The starting design is a 94-residue minibinder that lays a β-sheet against NrdI, the class Ib ribonucleoside-diphosphate reductase assembly flavoprotein, from the Terrabacteria group.

Target sequence: MKIIYASRTGNVEAFVDKLGLKDVMKIENGSETADADFVLITYTDGYGEVPPEVEDFLASNYDKLRAVAASGDKSYGEAYCLAADVIADTYGVPILAKFEFDGTEEDVSGFLEALEQLK

Starting design: GITFKEEEKRGLIKLSFEYKKGDKTAIGKALKLKSGKVYAQVAVESPEAASFAVLAFDALEEAKKYVEDFMEVAIKEIEENPDFDVEDFNFNFN

The binder's Gln41, Ala43, Glu45 and Phe52 gather around target Tyr47, while its Lys14 and Lys29 form salt bridges with target Glu49. Binder Val54 and Tyr39 cover target Glu78, Ala79 and Leu82. The binder's Leu33, Lys34 and Ser35 hold target Asp89, and its Arg10 lies against target Thr90 and Tyr91.

All structures and outcomes are computed, not measured: each change in binding reflects how a structure prediction model rates that mutant's interface. Each mutant is built on and compared with the incumbent, the best design so far.

## Mutant 1

L33W/Y39P is predicted to be strongly deleterious. Binder Leu33 and Tyr39 originally rest on target Asp89 and Leu82, and the mutant cannot be placed reliably. Proline lacks the backbone NH used in strand pairing and may disrupt the sheet, though the bulky tryptophan could also contribute.

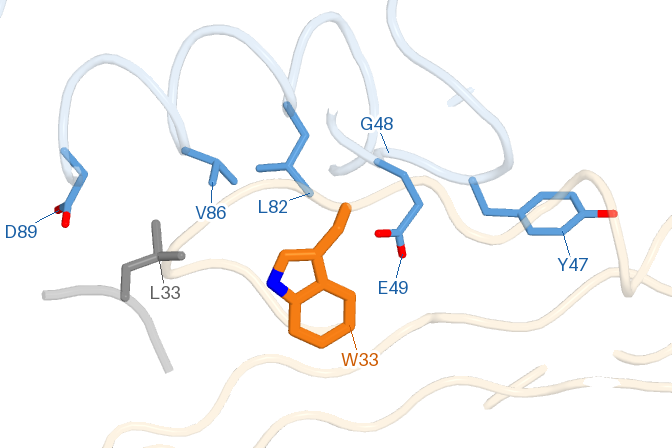
L33W overlaid on the earlier pose near target Leu82, Val86 and Asp89, with the old side chain gray, the new one orange and target residues blue. Each close-up shows one of several predicted models, with close polar atoms joined by dashes; some don't hold up in repeat predictions, and the text doesn't count them.

## Mutant 2

R10K/K34P is predicted to be neutral and is not kept. Binder Lys10 retains target Tyr91 and trades Thr90 for Tyr62. Binder Pro34 loses a backbone hydrogen bond to target Asp89 but leans on Asp89 and Thr90. New packing may offset both that loss and a broken salt bridge from binder Lys14.

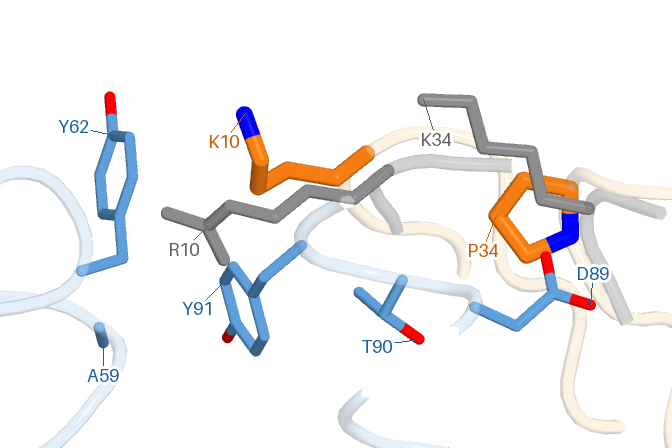
R10K/K34P with target Tyr62, Asp89, Thr90 and Tyr91.

## Mutant 3

With S35Y/V54N, predicted affinity is lower. No dependable binding mode emerges. Tyrosine may be too large where binder Ser35 hydrogen-bonds to target Asp89, and asparagine puts a polar, poorer strand former where binder Val54 meets target Glu78 and Ala79.

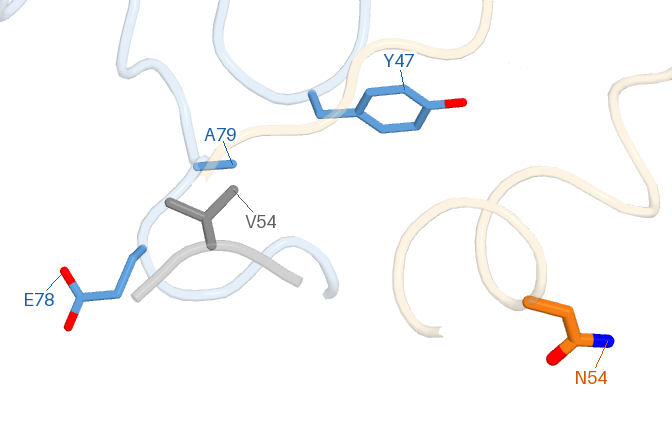
V54N superimposed on the earlier pose, beside target Tyr47, Glu78 and Ala79.

## Mutant 4

Y39M/Q41R makes the modelled interface deteriorate sharply, leaving the binder's placement uncertain. The swaps remove the ring covering target Leu82 and the amide that hydrogen-bonds to target Glu49 and the Tyr47 backbone. Arginine could in principle pair with the glutamate, but may be too long for this spot.

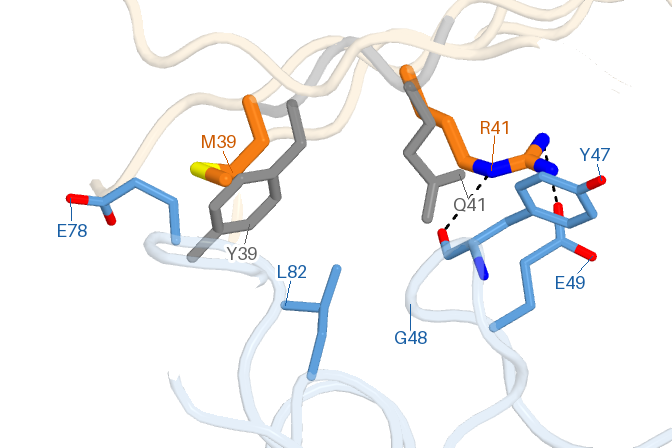
Y39M/Q41R with target Tyr47, Glu49 and Leu82.

## Mutant 5

For R10I/V54W, predicted affinity is much lower, and no pose can be trusted. Tryptophan may crowd target Glu78 and Ala79, where binder Val54 fits. Isoleucine may also fail to match binder Arg10's reach to target Thr90 and Tyr91.

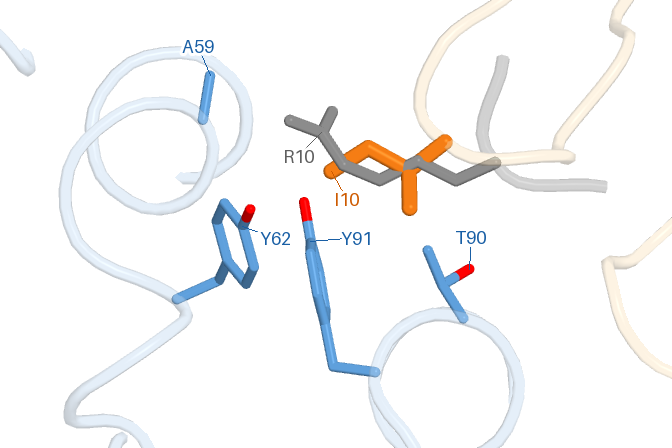
R10I near target Tyr62, Thr90 and Tyr91.

## Mutant 6

L12F/L33V is predicted to be deleterious. Binder Phe12 only grazes the target, as the leucine does, and binder Val33 still meets target Asp89. However, binder Arg10 leaves target Thr90 and Tyr91, and binder Lys34 loses its backbone bond to Asp89. New hydrogen bonds to target Tyr62 and Asp89 apparently do not compensate.

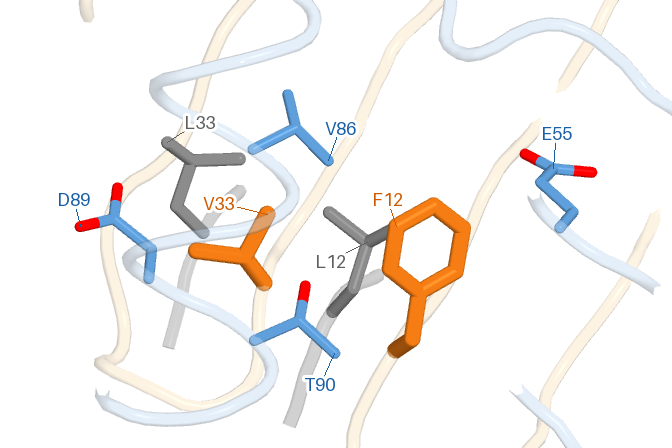
L12F/L33V with target Glu55, Val86, Asp89 and Thr90.

## Mutant 7

T3P/R10F leaves predicted affinity about unchanged, so the starting design stays. Binder position 3 makes no lasting contact either way. Binder Phe10 lies on target Thr90 and Tyr91 as the arginine does, suggesting that this contact depends more on packing than on charge.

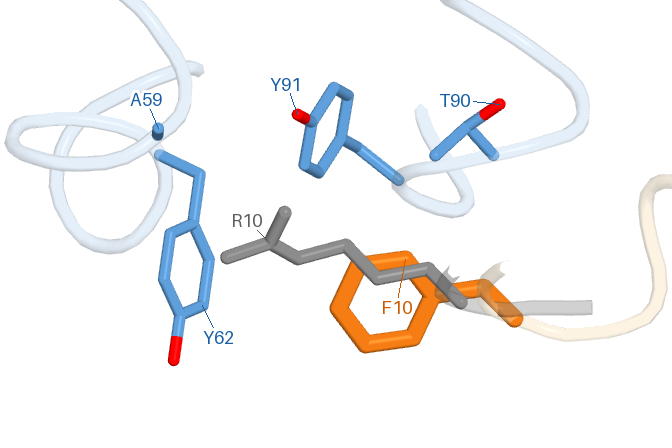
R10F beside target Tyr62, Thr90 and Tyr91.

## Mutant 8

S35N/Q41A is predicted to be beneficial and becomes the incumbent. Binder Asn35 keeps the serine's hydrogen bonds to target Asp89 and adds packing, while binder Lys34 engages Asp89 more closely and binder Leu33 reaches target Val86. Binder Ala41 gives up the glutamine's hydrogen bonds, and binder Lys14 parts from target Glu49. A snugger loop may explain the gain, but neither swap is tested alone.

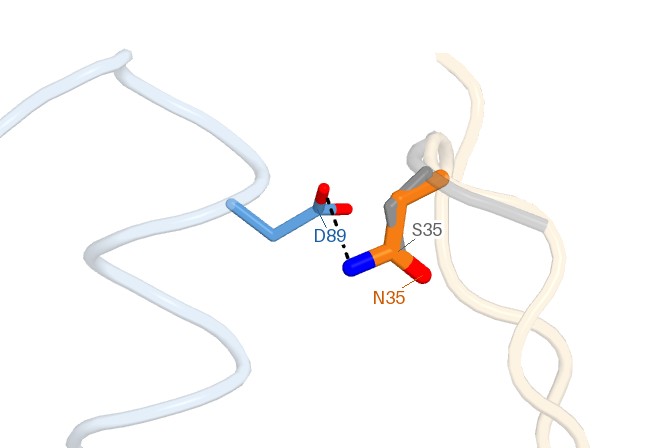
S35N with target Asp89.

## Mutant 9

Under L33Y/Y39P, the modelled interface deteriorates severely, with no reliable docking. In the incumbent, binder Leu33 covers target Val86 and Asp89, and binder Tyr39 covers target Glu78 and Leu82. As in mutant 1, a strand proline accompanies a larger aromatic, so their effects cannot be separated.

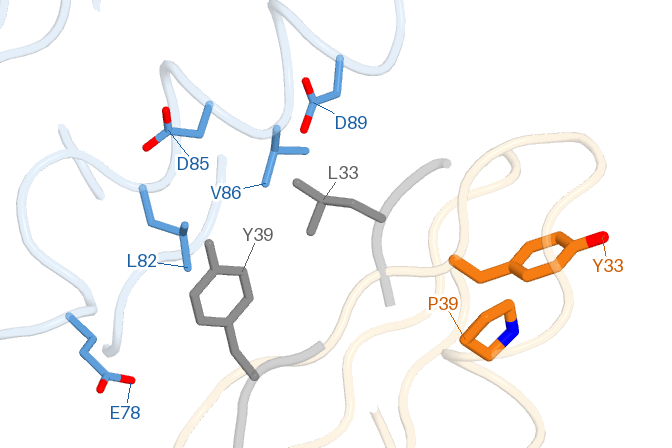
L33Y/Y39P with target Glu78, Leu82, Val86 and Asp89.

## Mutant 10

N35H/V54Y gives much lower predicted affinity. Binder His35 still contacts target Asp89 but loses the backbone hydrogen bond. Binder Tyr54 leaves target Glu78, keeps Ala79 and reaches Tyr47 and Tyr76, bonding to the Tyr47 backbone. Despite these additions, the larger side chains may disturb how the binder sits.

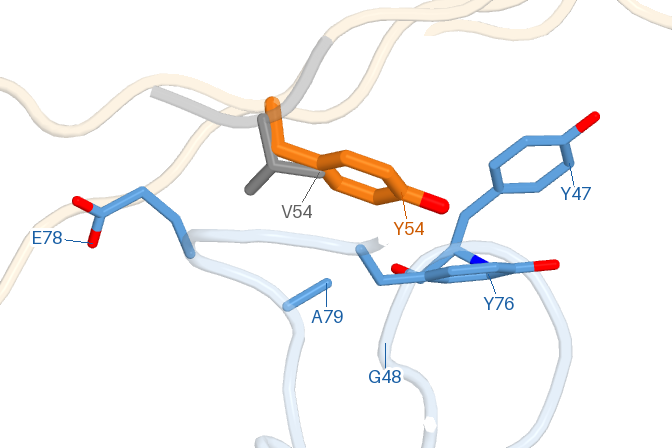
V54Y among target Tyr47, Tyr76, Glu78 and Ala79.

## Mutant 11

K14H/F52E is predicted to be deleterious. Binder Lys14 pairs with target Glu55 in the incumbent, and histidine loses that salt bridge. Binder Glu52 keeps target Tyr47 but loses Tyr76. Both swaps plausibly cost something, removing a positive charge and an aromatic ring opposite an acidic, tyrosine-bearing surface.

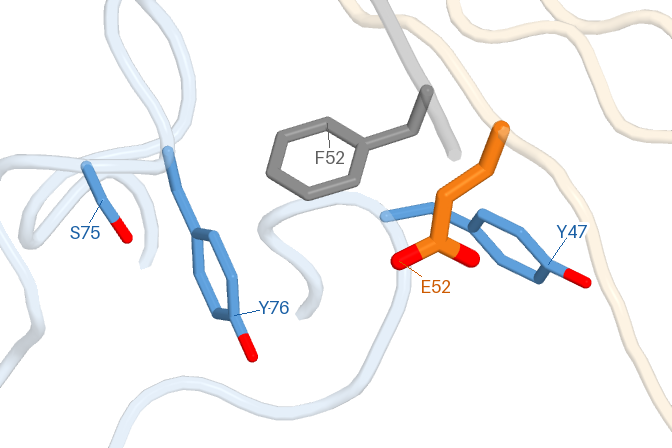
F52E with target Tyr47, Ser75 and Tyr76.

## Mutant 12

With F17Y/A56I, the modelled interface improves, and both swaps are carried forward. Binder Ala56 only brushes target Glu78, whereas Ile56 packs against it. Isoleucine suits a strand and can cover the nonpolar stem of a glutamate. Binder position 17 has no stable target contact before or after, though an indirect contribution remains possible.

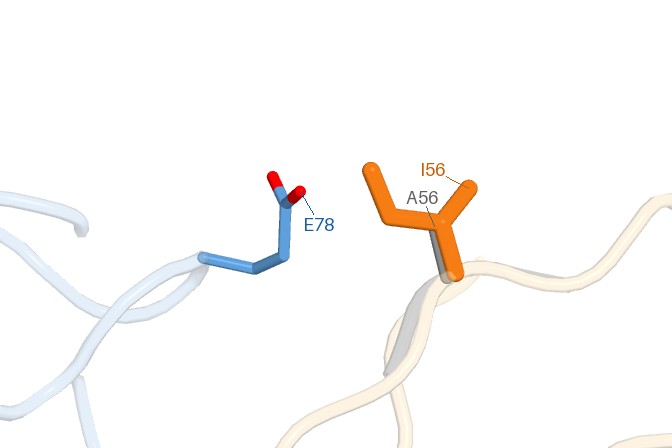
A56I beside target Glu78.

## Mutant 13

K34E/F52K is predicted to be highly deleterious, and the pose becomes uncertain. Binder Lys34 lies against target Asp89 and Thr90, where a glutamate may be repelled. Replacing binder Phe52 again removes the ring that meets target Tyr47 and Tyr76.

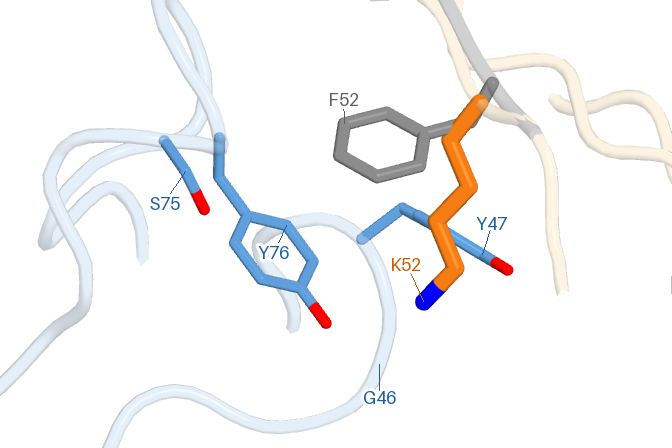
F52K laid onto the earlier pose, near target Tyr47, Ser75 and Tyr76.

## Mutant 14

After L33F/Y39F, predicted affinity is far lower. Binder Phe39 retains target Leu82, and binder Phe33 adds target Leu82 and Asp85 to the leucine's contacts. Yet binder Asn35 loses its whole hold on target Asp89. The larger residue at 33 may push the loop away, although the missing hydroxyl at 39 could matter too.

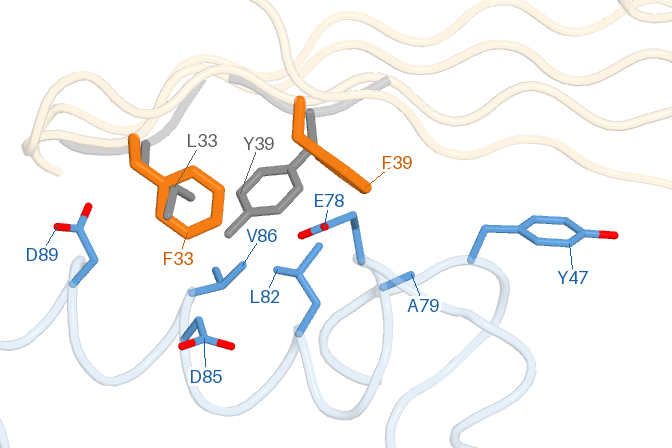
L33F/Y39F with target Leu82, Asp85, Val86 and Asp89.

## Mutant 15

R10L/Y39R causes the modelled interface to deteriorate badly, and no credible pose results. Arginine brings a charge to where binder Tyr39 covers the hydrophobic target Leu82. That seems the likelier problem, since binder position 10 has accepted other residues against target Tyr91, but leucine there is not tested alone.

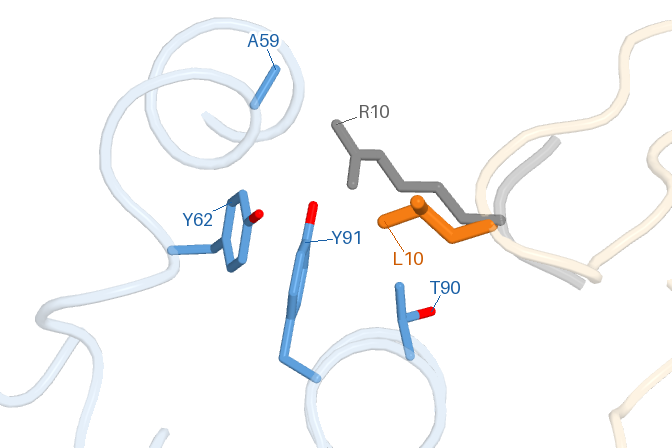
R10L near target Tyr62, Thr90 and Tyr91.

## Mutant 16

R10N/Y39P is predicted to be strongly deleterious, again without a settled pose. Binder Leu33 is intact this time, which strengthens the suspicion that proline harms the strand facing target Leu82. The short binder Asn10 may also lose the arginine's packing on target Thr90 and Tyr91.

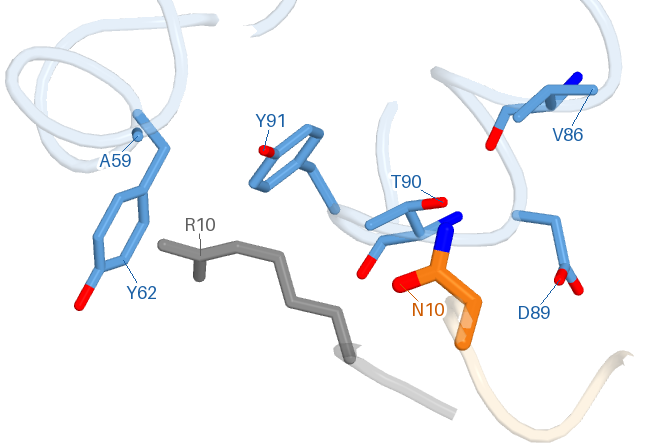
R10N overlaid on the earlier pose, with target Tyr62, Asp89, Thr90 and Tyr91.

## Mutant 17

For V54I/I56Y, predicted affinity is much lower, and the binder's position is unresolved. Binder Val54 and Ile56 sit side by side on one face of a strand, both against target Glu78. Enlarging them together may overfill that space.

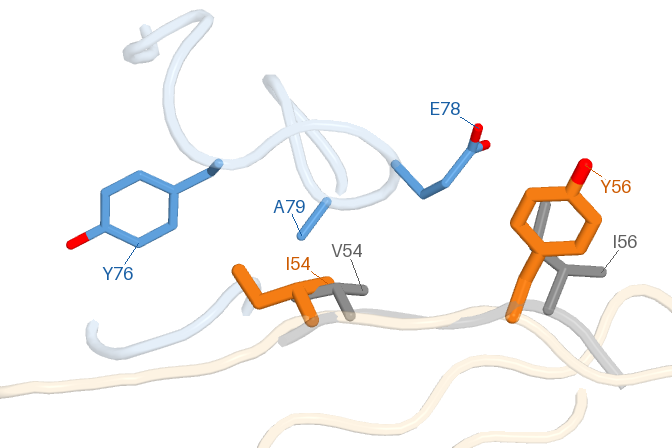
V54I/I56Y with target Tyr76, Glu78 and Ala79.

## Mutant 18

E6K/A30P has higher predicted affinity and becomes the incumbent. Neither position touches the target consistently, and binder Lys34 even loses packing on target Asp89 and a hydrogen bond to the Thr90 backbone. The contacts do not explain the gain. A more positive binder may suit this acidic target, or the proline may subtly reshape the sheet.

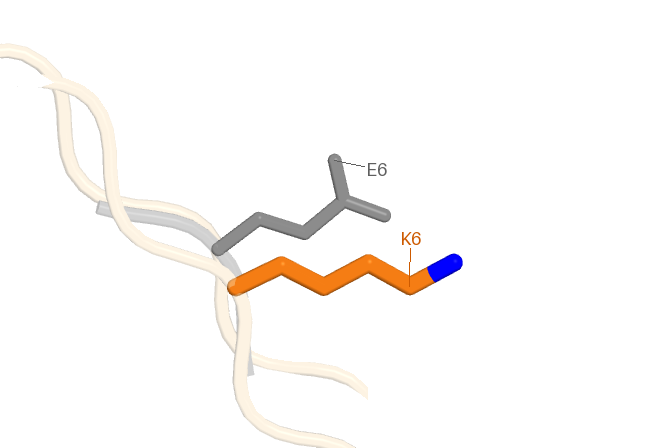
E6K, with no target residue near enough to draw.

## Mutant 19

L33M/A43M is predicted to be deleterious. Binder Met33 adds target Asp85 to the leucine's contacts, and binder Met43 stays on target Tyr47. However, Tyr47 loses its packing with binder Ala41 and its hydrogen bond with binder Glu45, suggesting that the extra bulk displaces useful neighbours.

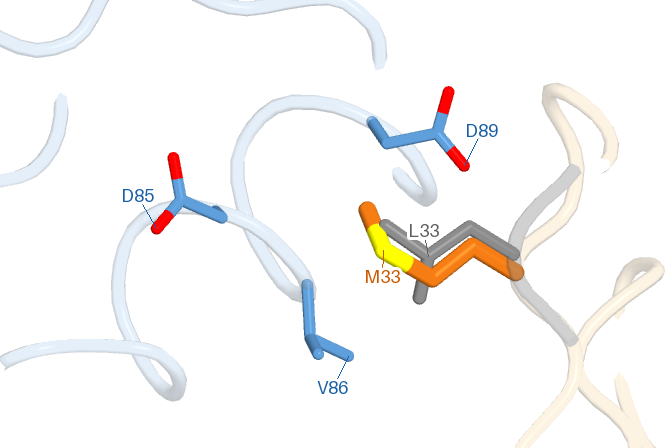
L33M beside target Asp85, Val86 and Asp89.

## The resulting design

The best design is mutant 18, which carries E6K/F17Y/A30P/S35N/Q41A/A56I relative to the start. Its predicted affinity is far higher than the starting design's, and its interface is modelled with confidence.

Final sequence: GITFKKEEKRGLIKLSYEYKKGDKTAIGKPLKLKNGKVYAAVAVESPEAASFAVLIFDALEEAKKYVEDFMEVAIKEIEENPDFDVEDFNFNFN

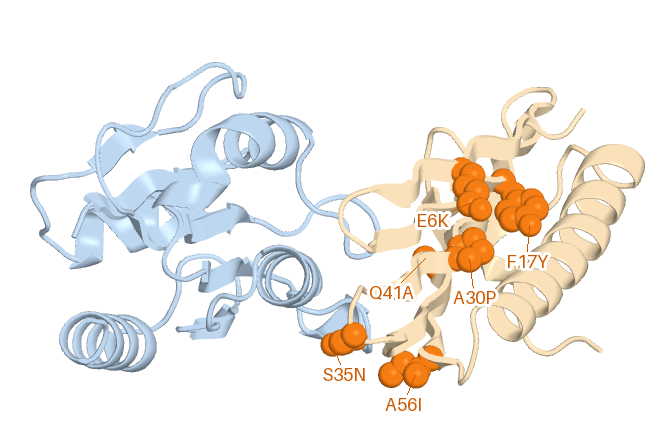
The whole final complex, with the target pale blue, the binder pale orange and side chains that differ from the start as orange spheres.

The predictions favor a sheet that spans the target from Tyr47 to Asp89 and holds both closely. At target Asp89, they favor a binder loop that hydrogen-bonds through the backbone at 34 and 35, with a compact polar side chain such as Asn35. Around target Tyr47, they favor small binder residues at 41 and 43, a hydrogen-bonding Glu45, and an aromatic Phe52 that also reaches target Tyr76.

Between these sites, the preferred packing is closely sized: binder Leu33 on target Val86, binder Tyr39 on target Leu82, and the binder's β-branched Val54 and Ile56 on target Glu78. Binder Lys14 and Lys29 complement target Glu55 and Glu49. Binder position 10 accepts arginine, lysine or phenylalanine against target Tyr91.

Because every swap comes paired, lessons about single positions remain inferences. The predictions argue against replacing binder Leu33 or Tyr39, enlarging Val54 or making it polar, placing a ring at 35, or putting a charge at 52. Above all, they disfavor extra bulk that gains contacts at the expense of existing hydrogen bonds to target Asp89 or Tyr47.